The target is eS6, a protein of the small ribosomal subunit.

Target sequence: MFKVVIGDPKTGKSYQVELKEPSSRALLGKRIGDSFDGGLVGLPGYELQITGGTDKDGFPMRPDLPGPGHHRALLSGGPGYHPRKKGERRRKRVHGNVVAEDIRQINAKIVKYGEKPVEELLKPPEEKKQPQA

The site spans a set of target strands, including V5, G7, S14, T51, K92 and N107, and loops bearing P60, R62 and L75. The binder is a 68-residue minibinder with three helices.

Starting sequence: DLEEIFNNMYLTALGKYQDIKGESKKEIIEKLSELLDDYAEIMMLSPKTAKKYKKIILDFLKENYINQ

This is the structural model for those sequences.
């Protein structure tokens, strides 16, 4: 089961859909940048593009790392990082760009719209606009 | 594509918030702050962009989710 978070570029809103078996199997093996049929998430006629994701341990998928595997990254502590000791570095796991069984969340955006509005098809109580940079 | 990185950074943080929203506000903010720092470094954002994006996202989550 995946949590699919769908961003609507037209409205700036995001929606969450739980994708259960067997429909979730359709996303296995897809990469960041790949598209899939919106019918999988209750958006018939739509096309969605995978933009990112997070594994079950909370580590992000990195678009330029191939495969479903994990990599260890040495982090130097970017802006806002508060190390216990000066100069402390942390090791963090990073997921490759391929959706696998160990993914919890898949981020996607609408790239082709169907006939019915998203609001009619997906009526989550949280229709808040996302922030912009 | 910086806009796409920002959007995914936000969605990742929102998903994390949904997983930990039962914790104290202080713990939630600390964990989200660490996540945003890690995300920015993993995605190789410049320090300036990372600081900007983190502030925007964290302030938004505080105002619309955490402090509700």
């Amino acid at each position: 089961m995946f949590k699919v978070v769908i961003g609507d570029p037209k409205t700036g809103k995001s929606y969450q859909v739980e994708l259960k078996e067997p429909s979730s199997r359709a996303l296995l093996g897809k990469r960041i940048g790949d598209s899939f049929d919106g019918g999988l998430v209750g958006l018939p006629g739509y096309e969605l593009q995978i933009t990112g994701g997070t594994d079950k341990d909370g580590f992000p998928m990195r678009p330029d790392l191939p495969g479903p595997g994990h990599h260890r990254a040495l982090l130097s502590g970017g802006p806002g990082y508060h190390p216990r000791k000066k100069g402390e570095r942390r090791r963090k796991r990073v997921h490759g760009n391929v959706v696998a069984e160990d993914i919890r969340q898949i981020n996607a955006k609408i790239v082709k719209y169907g006939e019915k509005p998203v609001e009619e098809l997906l009526k989550p109580p949280e229709e808040k606009k996302q922030p912009q940079a | 594509d910086l806009e796409e990185i920002f959007n995914n950074m936000y969605l990742t943080a929102l998903g994390k918030y949904q997983d930990i929203k039962g914790e104290s506000k202080k713990e939630i903010i600390e964990k989200l702050s660490e996540l945003l720092d890690d995300y920015a470094e993993i995605m190789m954002l410049s320090p300036k962009t990372a600081k900007k994006y983190k502030k925007i996202i964290l302030d938004f989550l505080k105002e619309n989710y955490i402090n509700q």

All structures here are computed, so every effect on binding is a prediction and not a measurement. Mutations are always in the binder. Each design is built on and compared with the reference, the best sequence so far.

Design 1. What happens with N7F and N8D, both in helix 1?

Result: Predicted affinity is higher, and this becomes the reference. Binder position 7 trades a hydrogen bond to target Q130 for packing against target G7 and K109, plausibly because glycine leaves room for a flat ring. Binder D8 keeps hydrogen bonds to target T51 and N107, while its backbone partner shifts from T51 to G52. Either mutation could supply the gain.

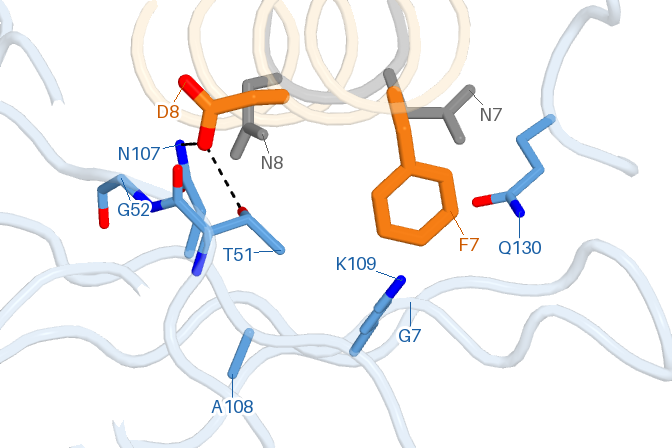
N7F and N8D near target G7, T51, N107 and K109, with old side chains gray, new ones orange and target residues blue. Throughout, dashed lines are the polar contacts of just the one model drawn; only those that persist from model to model count as bonds in the text.

Design 2. How does D8E fare alongside E41F in helix 2?

Result: Predicted binding is weaker, so the reference stands. Binder E8 still hydrogen-bonds to target T51 and N107, and F41 reaches beyond target L75 to G78, Y81 and K92. However, binder E4 and F7 both lose target K109, which may outweigh the added packing.

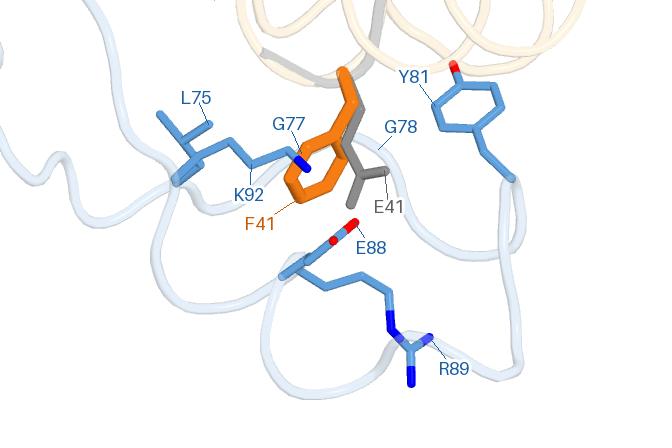
E41F near target L75, G78, Y81 and K92, with the old binder overlaid on the new pose.

Design 3. What follows from F6Y in helix 1 and Y39R in helix 2?

Result: The pair is predicted to be strongly deleterious and is dropped. In the reference, binder F6 has no consistent contact and Y39 rests on target P60. The variant cannot be placed reliably, so a poor match between charged arginine and that proline is only a possibility.

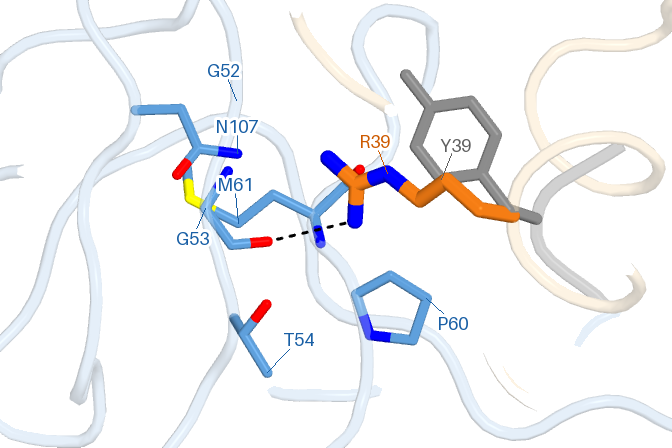
Y39R near target T54, P60 and M61.

Design 4. What does F7W do alone?

Result: Predicted affinity is lower, and F7 stays. The tryptophan still lies against target G7 but loses target K109, suggesting that the larger ring fits this surface less well.

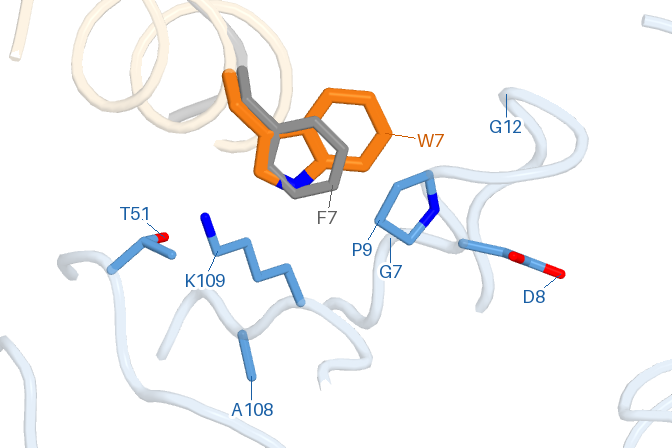
F7W near target G7, P9 and K109.

Design 5. What about Y10W in helix 1 with I42S in helix 2?

Result: The pair is predicted to be beneficial and enters the reference. Binder W10 packs against target S14, which tyrosine only grazes, so the broader ring may cover this strand better. Binder S42 gives up target V94 but retains contact with target P60 and a backbone hydrogen bond to R62. Their separate contributions are unknown.

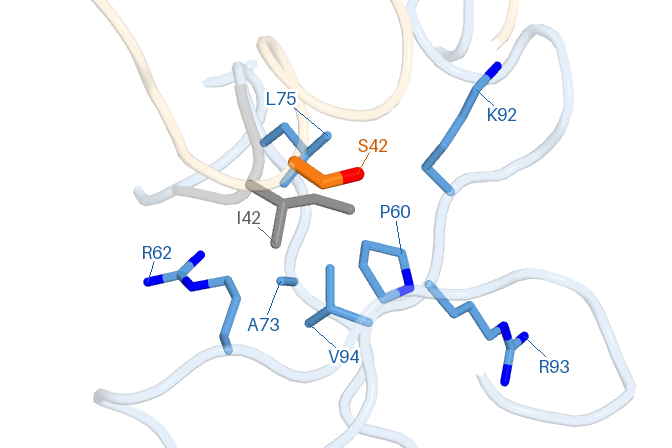
I42S near target P60, R62 and V94.

Design 6. How do L11I in helix 1 and E34K in helix 2 affect binding?

Result: Predicted binding is much weaker, and neither is kept. Binder I11 still touches target V5, G7 and N107 but loses the backbone hydrogen bond to target Q105. Salt bridges from binder D19 and D38 to target R104 and K92 also vanish. Isoleucine's branching near the backbone may unsettle the helix, though the charge reversal could matter too, even without a steady contact at position 34.

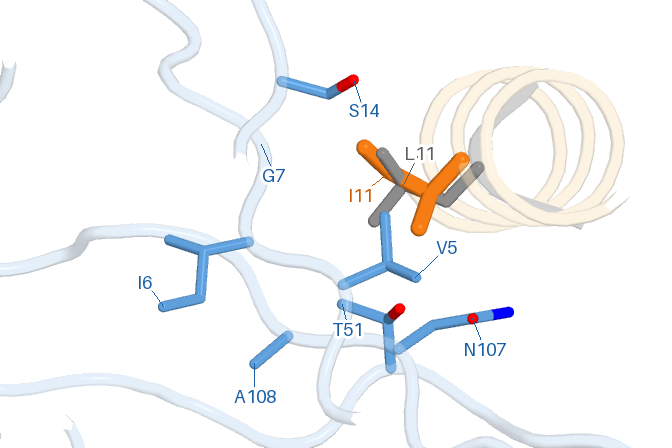
L11I near target V5, G7 and N107.

Design 7. What if helix 1 takes F7Q and W10Y?

Result: This is expected to hurt greatly, so the reference holds. Binder Q7 loses the ring's packing on target G7, P9 and K109, and Y10 only brushes target S14. The binder shifts, and its D8 loses target T51. The two original rings may help seat the helix.

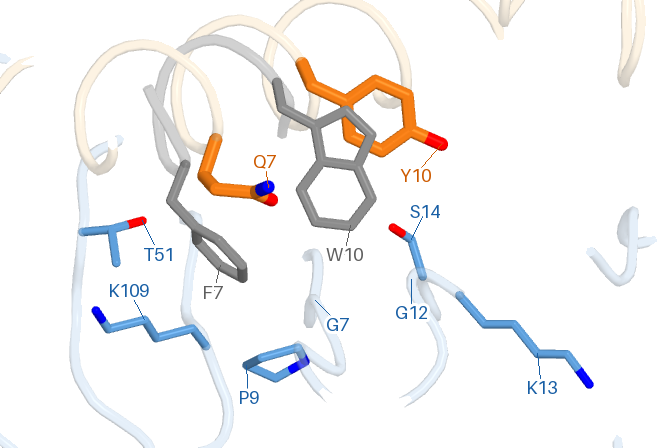
F7Q and W10Y near target G7, P9, S14 and K109.

Design 8. What comes of L11F and G15Q, also in helix 1?

Result: Predicted affinity is far lower, and both are discarded. In the reference, binder L11 lies against target V5, G7 and N107, and the backbone of binder G15 hydrogen-bonds to target K3. Larger side chains may crowd this close approach, but the variant yields no dependable bound structure to check.

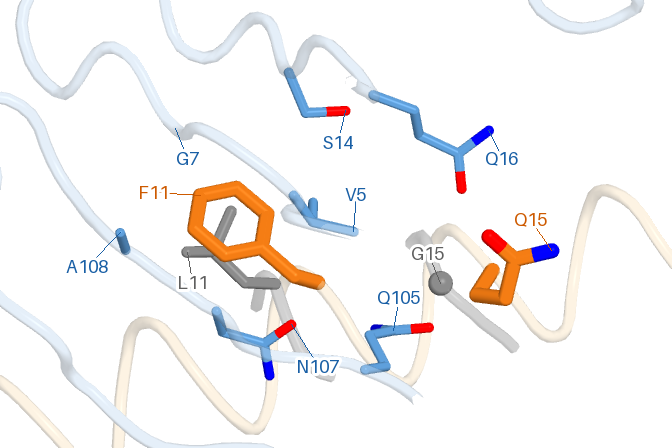
L11F and G15Q near target V5, G7, Q105 and N107.

Design 9. How does helix 1 respond to T12Y and Q18Y?

Result: The pair is predicted to be neutral, leaving the reference unchanged. Binder position 12 exchanges a hydrogen bond to target N107 for glancing contacts with target T54, G58, Q105 and N107. Binder Y18 touches target Q16 as glutamine does. The extra bulk seems merely tolerated.

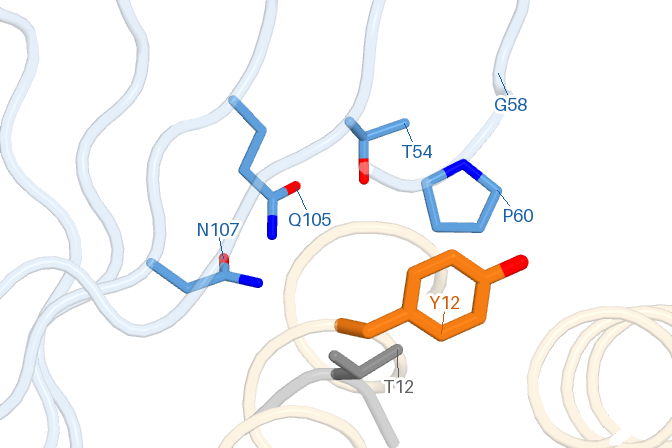
T12Y near target T54, G58, Q105 and N107.

Design 10. What is the effect of E34D and E41M in helix 2?

Result: Predicted binding is far weaker, so both glutamates remain. In the reference, binder E34 has no stable partner and E41 leans on target L75. Methionine might seem suited to a leucine neighbor, but the variant's placement is uncertain, and the contacts do not explain the loss.

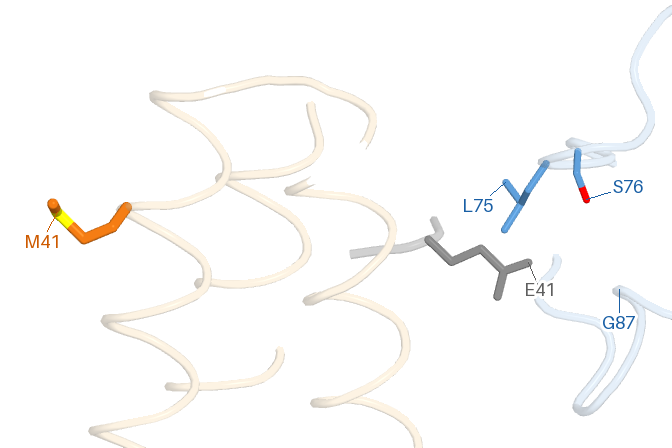
E41M near target L75, S76 and G87, with the variant overlaid on the reference pose.

Design 11. What do I5L and K16L in helix 1 do?

Result: They are expected to help, and both join the reference. Before and after, binder position 5 has no lasting contact and position 16 only skims target Q105. Elsewhere, binder M44 gains target L75 and binder P47 gains target H82. Leucine's preference for helices may act indirectly, since the local contacts offer no explanation.

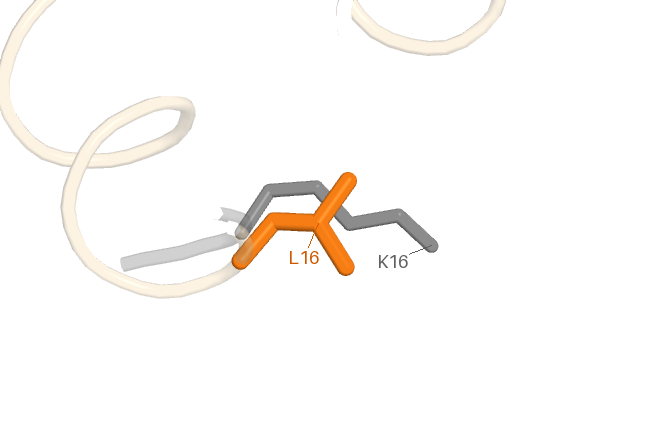
K16L, with no target residue close enough to be drawn.

Design 12. What happens when F7W is combined with S42I?

Result: Predicted affinity is much lower, and the reference stays. Binder W7 again loses target K109, now touching target Q130. Binder I42 packs against target R62 and V94 in place of K92, while binder M44 loses target L75. F7W alone is already predicted to be deleterious, and isoleucine may add to the cost, though the references differ.

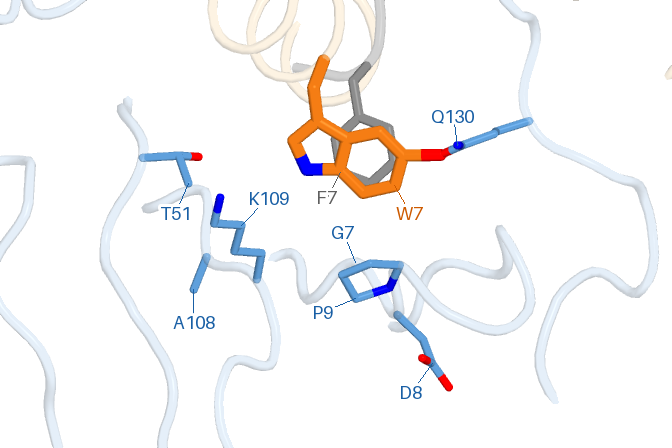
F7W near target G7, K109 and Q130.

Design 13. How does S42T fare by itself?

Result: Predicted binding is about the same, so S42 is retained. Threonine packs against target R62 and V94 instead of P60 and K92, and loses the backbone hydrogen bond to R62. A new salt bridge from binder E41 to target K92 may compensate.

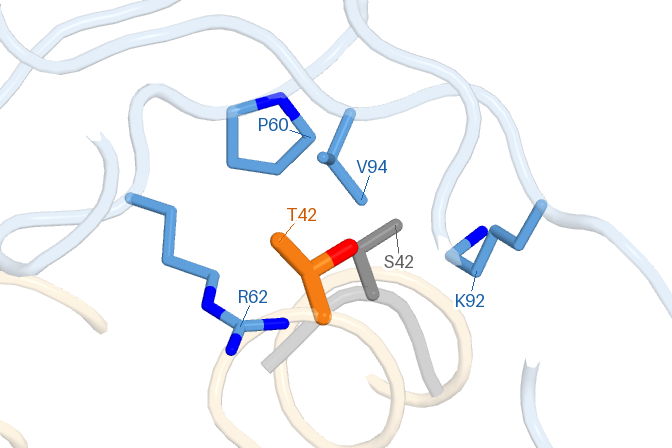
S42T near target P60, R62, K92 and V94.

Design 14. What about D38E in helix 2 with L45A in the following loop?

Result: The pair is predicted to be deleterious and is set aside. Binder E38 preserves the salt bridge to target K92, but A45 loses backbone hydrogen bonds to target P79 and G80. Binder E41 also loses target L75 and R90. Leucine may help shape the loop, although the longer acid could share the blame.

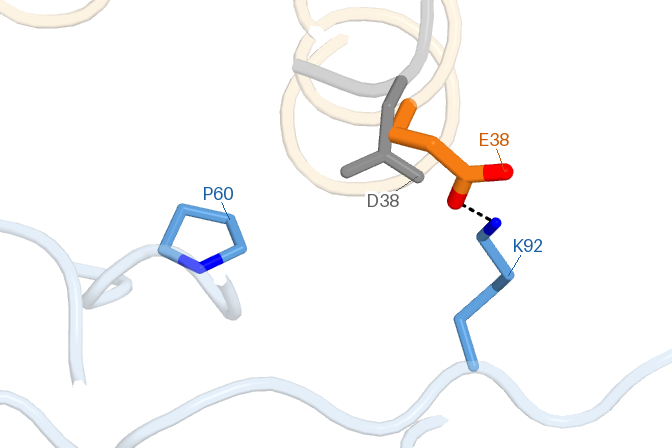
D38E near target P60 and K92.

Design 15. What does Q18N in helix 1 change?

Result: Predicted binding is stronger, making this the reference. Binder Q18 hardly meets target Q16, whereas N18 both packs against it and hydrogen-bonds to it. The shorter side chain probably positions its amide better.

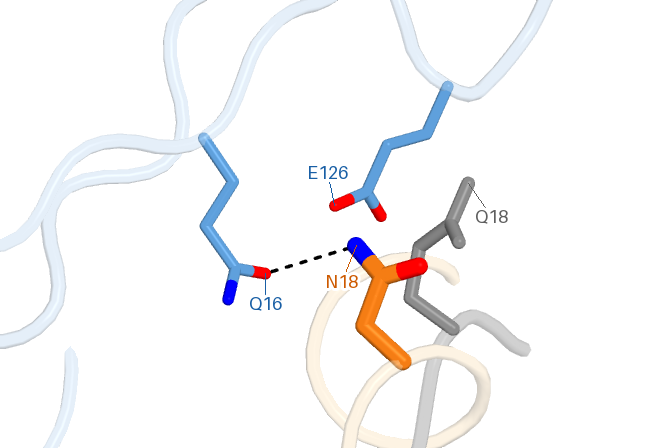
Q18N near target Q16 and E126.

Design 16. How does D8E fare with F60N in helix 3?

Result: The combination is expected to hurt substantially and is not kept. Binder E8 holds its hydrogen bonds to target T51 and N107 but loses the one to the G52 backbone, and binder F7 loses target K109. Binder N60 retains target P131 but gives up K129 and Q130. Both the longer acid and the missing ring may contribute.

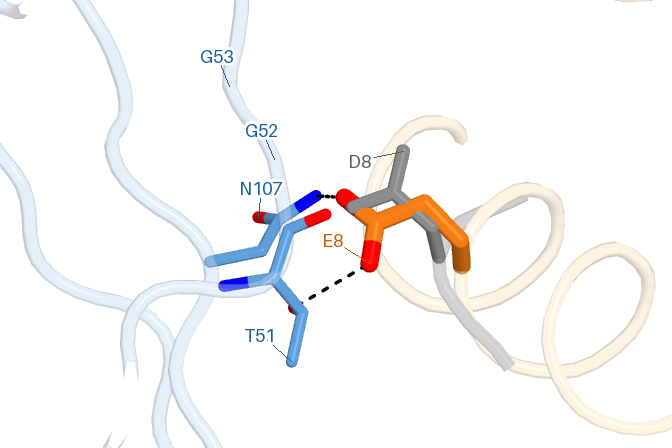
D8E near target T51, G52 and N107.

Design 17. What follows from L14Q in helix 1 and M44L in the loop after helix 2?

Result: Predicted affinity is higher, and both are carried forward. Binder Q14 hydrogen-bonds to target S14, a polar residue that leucine only grazes. Binder position 44 moves from target L75 to R62. Binder W10 gains target G7, G12 and K13, while binder F6 releases the target's tail. Neither mutation can be credited alone.

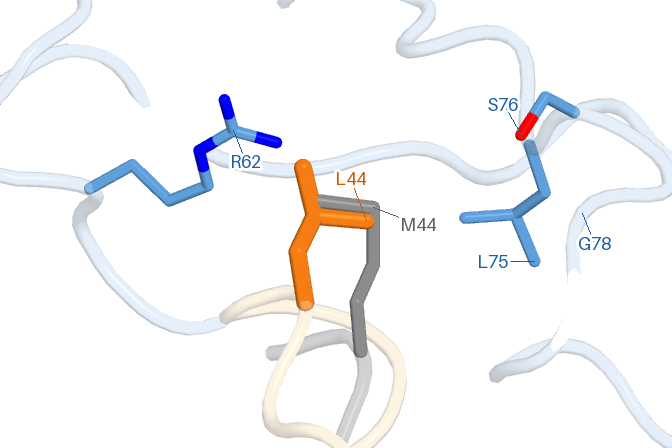
M44L near target R62 and L75.

Design 17 is the best overall, with a confidently modeled interface and much stronger predicted binding than the start. It carries I5L, N7F, N8D, Y10W, L14Q, K16L, Q18N, I42S and M44L.

Final sequence: DLEELFFDMWLTAQGLYNDIKGESKKEIIEKLSELLDDYAESMLLSPKTAKKYKKIILDFLKENYINQ

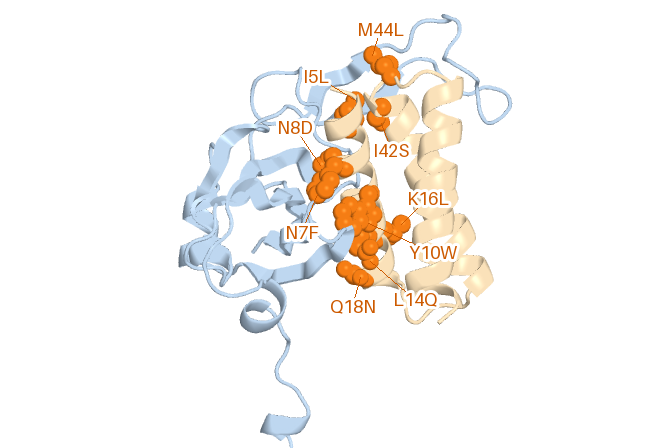
The final complex, with the target pale blue, the binder pale orange and side chains that differ from the start as orange spheres.

The predictions favor a binder whose first helix lays nonpolar side chains across the target strands around G7: phenylalanine at 7, tryptophan at 10 and leucine at 11. Around these they favor polar groups of suitable length, with binder D8 meeting target T51, G52 and N107, binder Q14 meeting target S14, and binder N18 meeting target Q16. Binder acids pair with the target's basic residues: E4 with K109, D19 with K3 and R104, and D38 with K92. At the target's P60 and R62 loop, the models favor a small serine or threonine at binder position 42, beside nonpolar M43 and L44.

The clearest predicted liability is tryptophan at binder position 7. On evidence from paired mutations only, the predictions also favor avoiding glutamine at 7, glutamate at 8, isoleucine or phenylalanine at 11, bulk at 15, arginine at 39, nonpolar replacements for E41, and smaller residues at 45 and 60.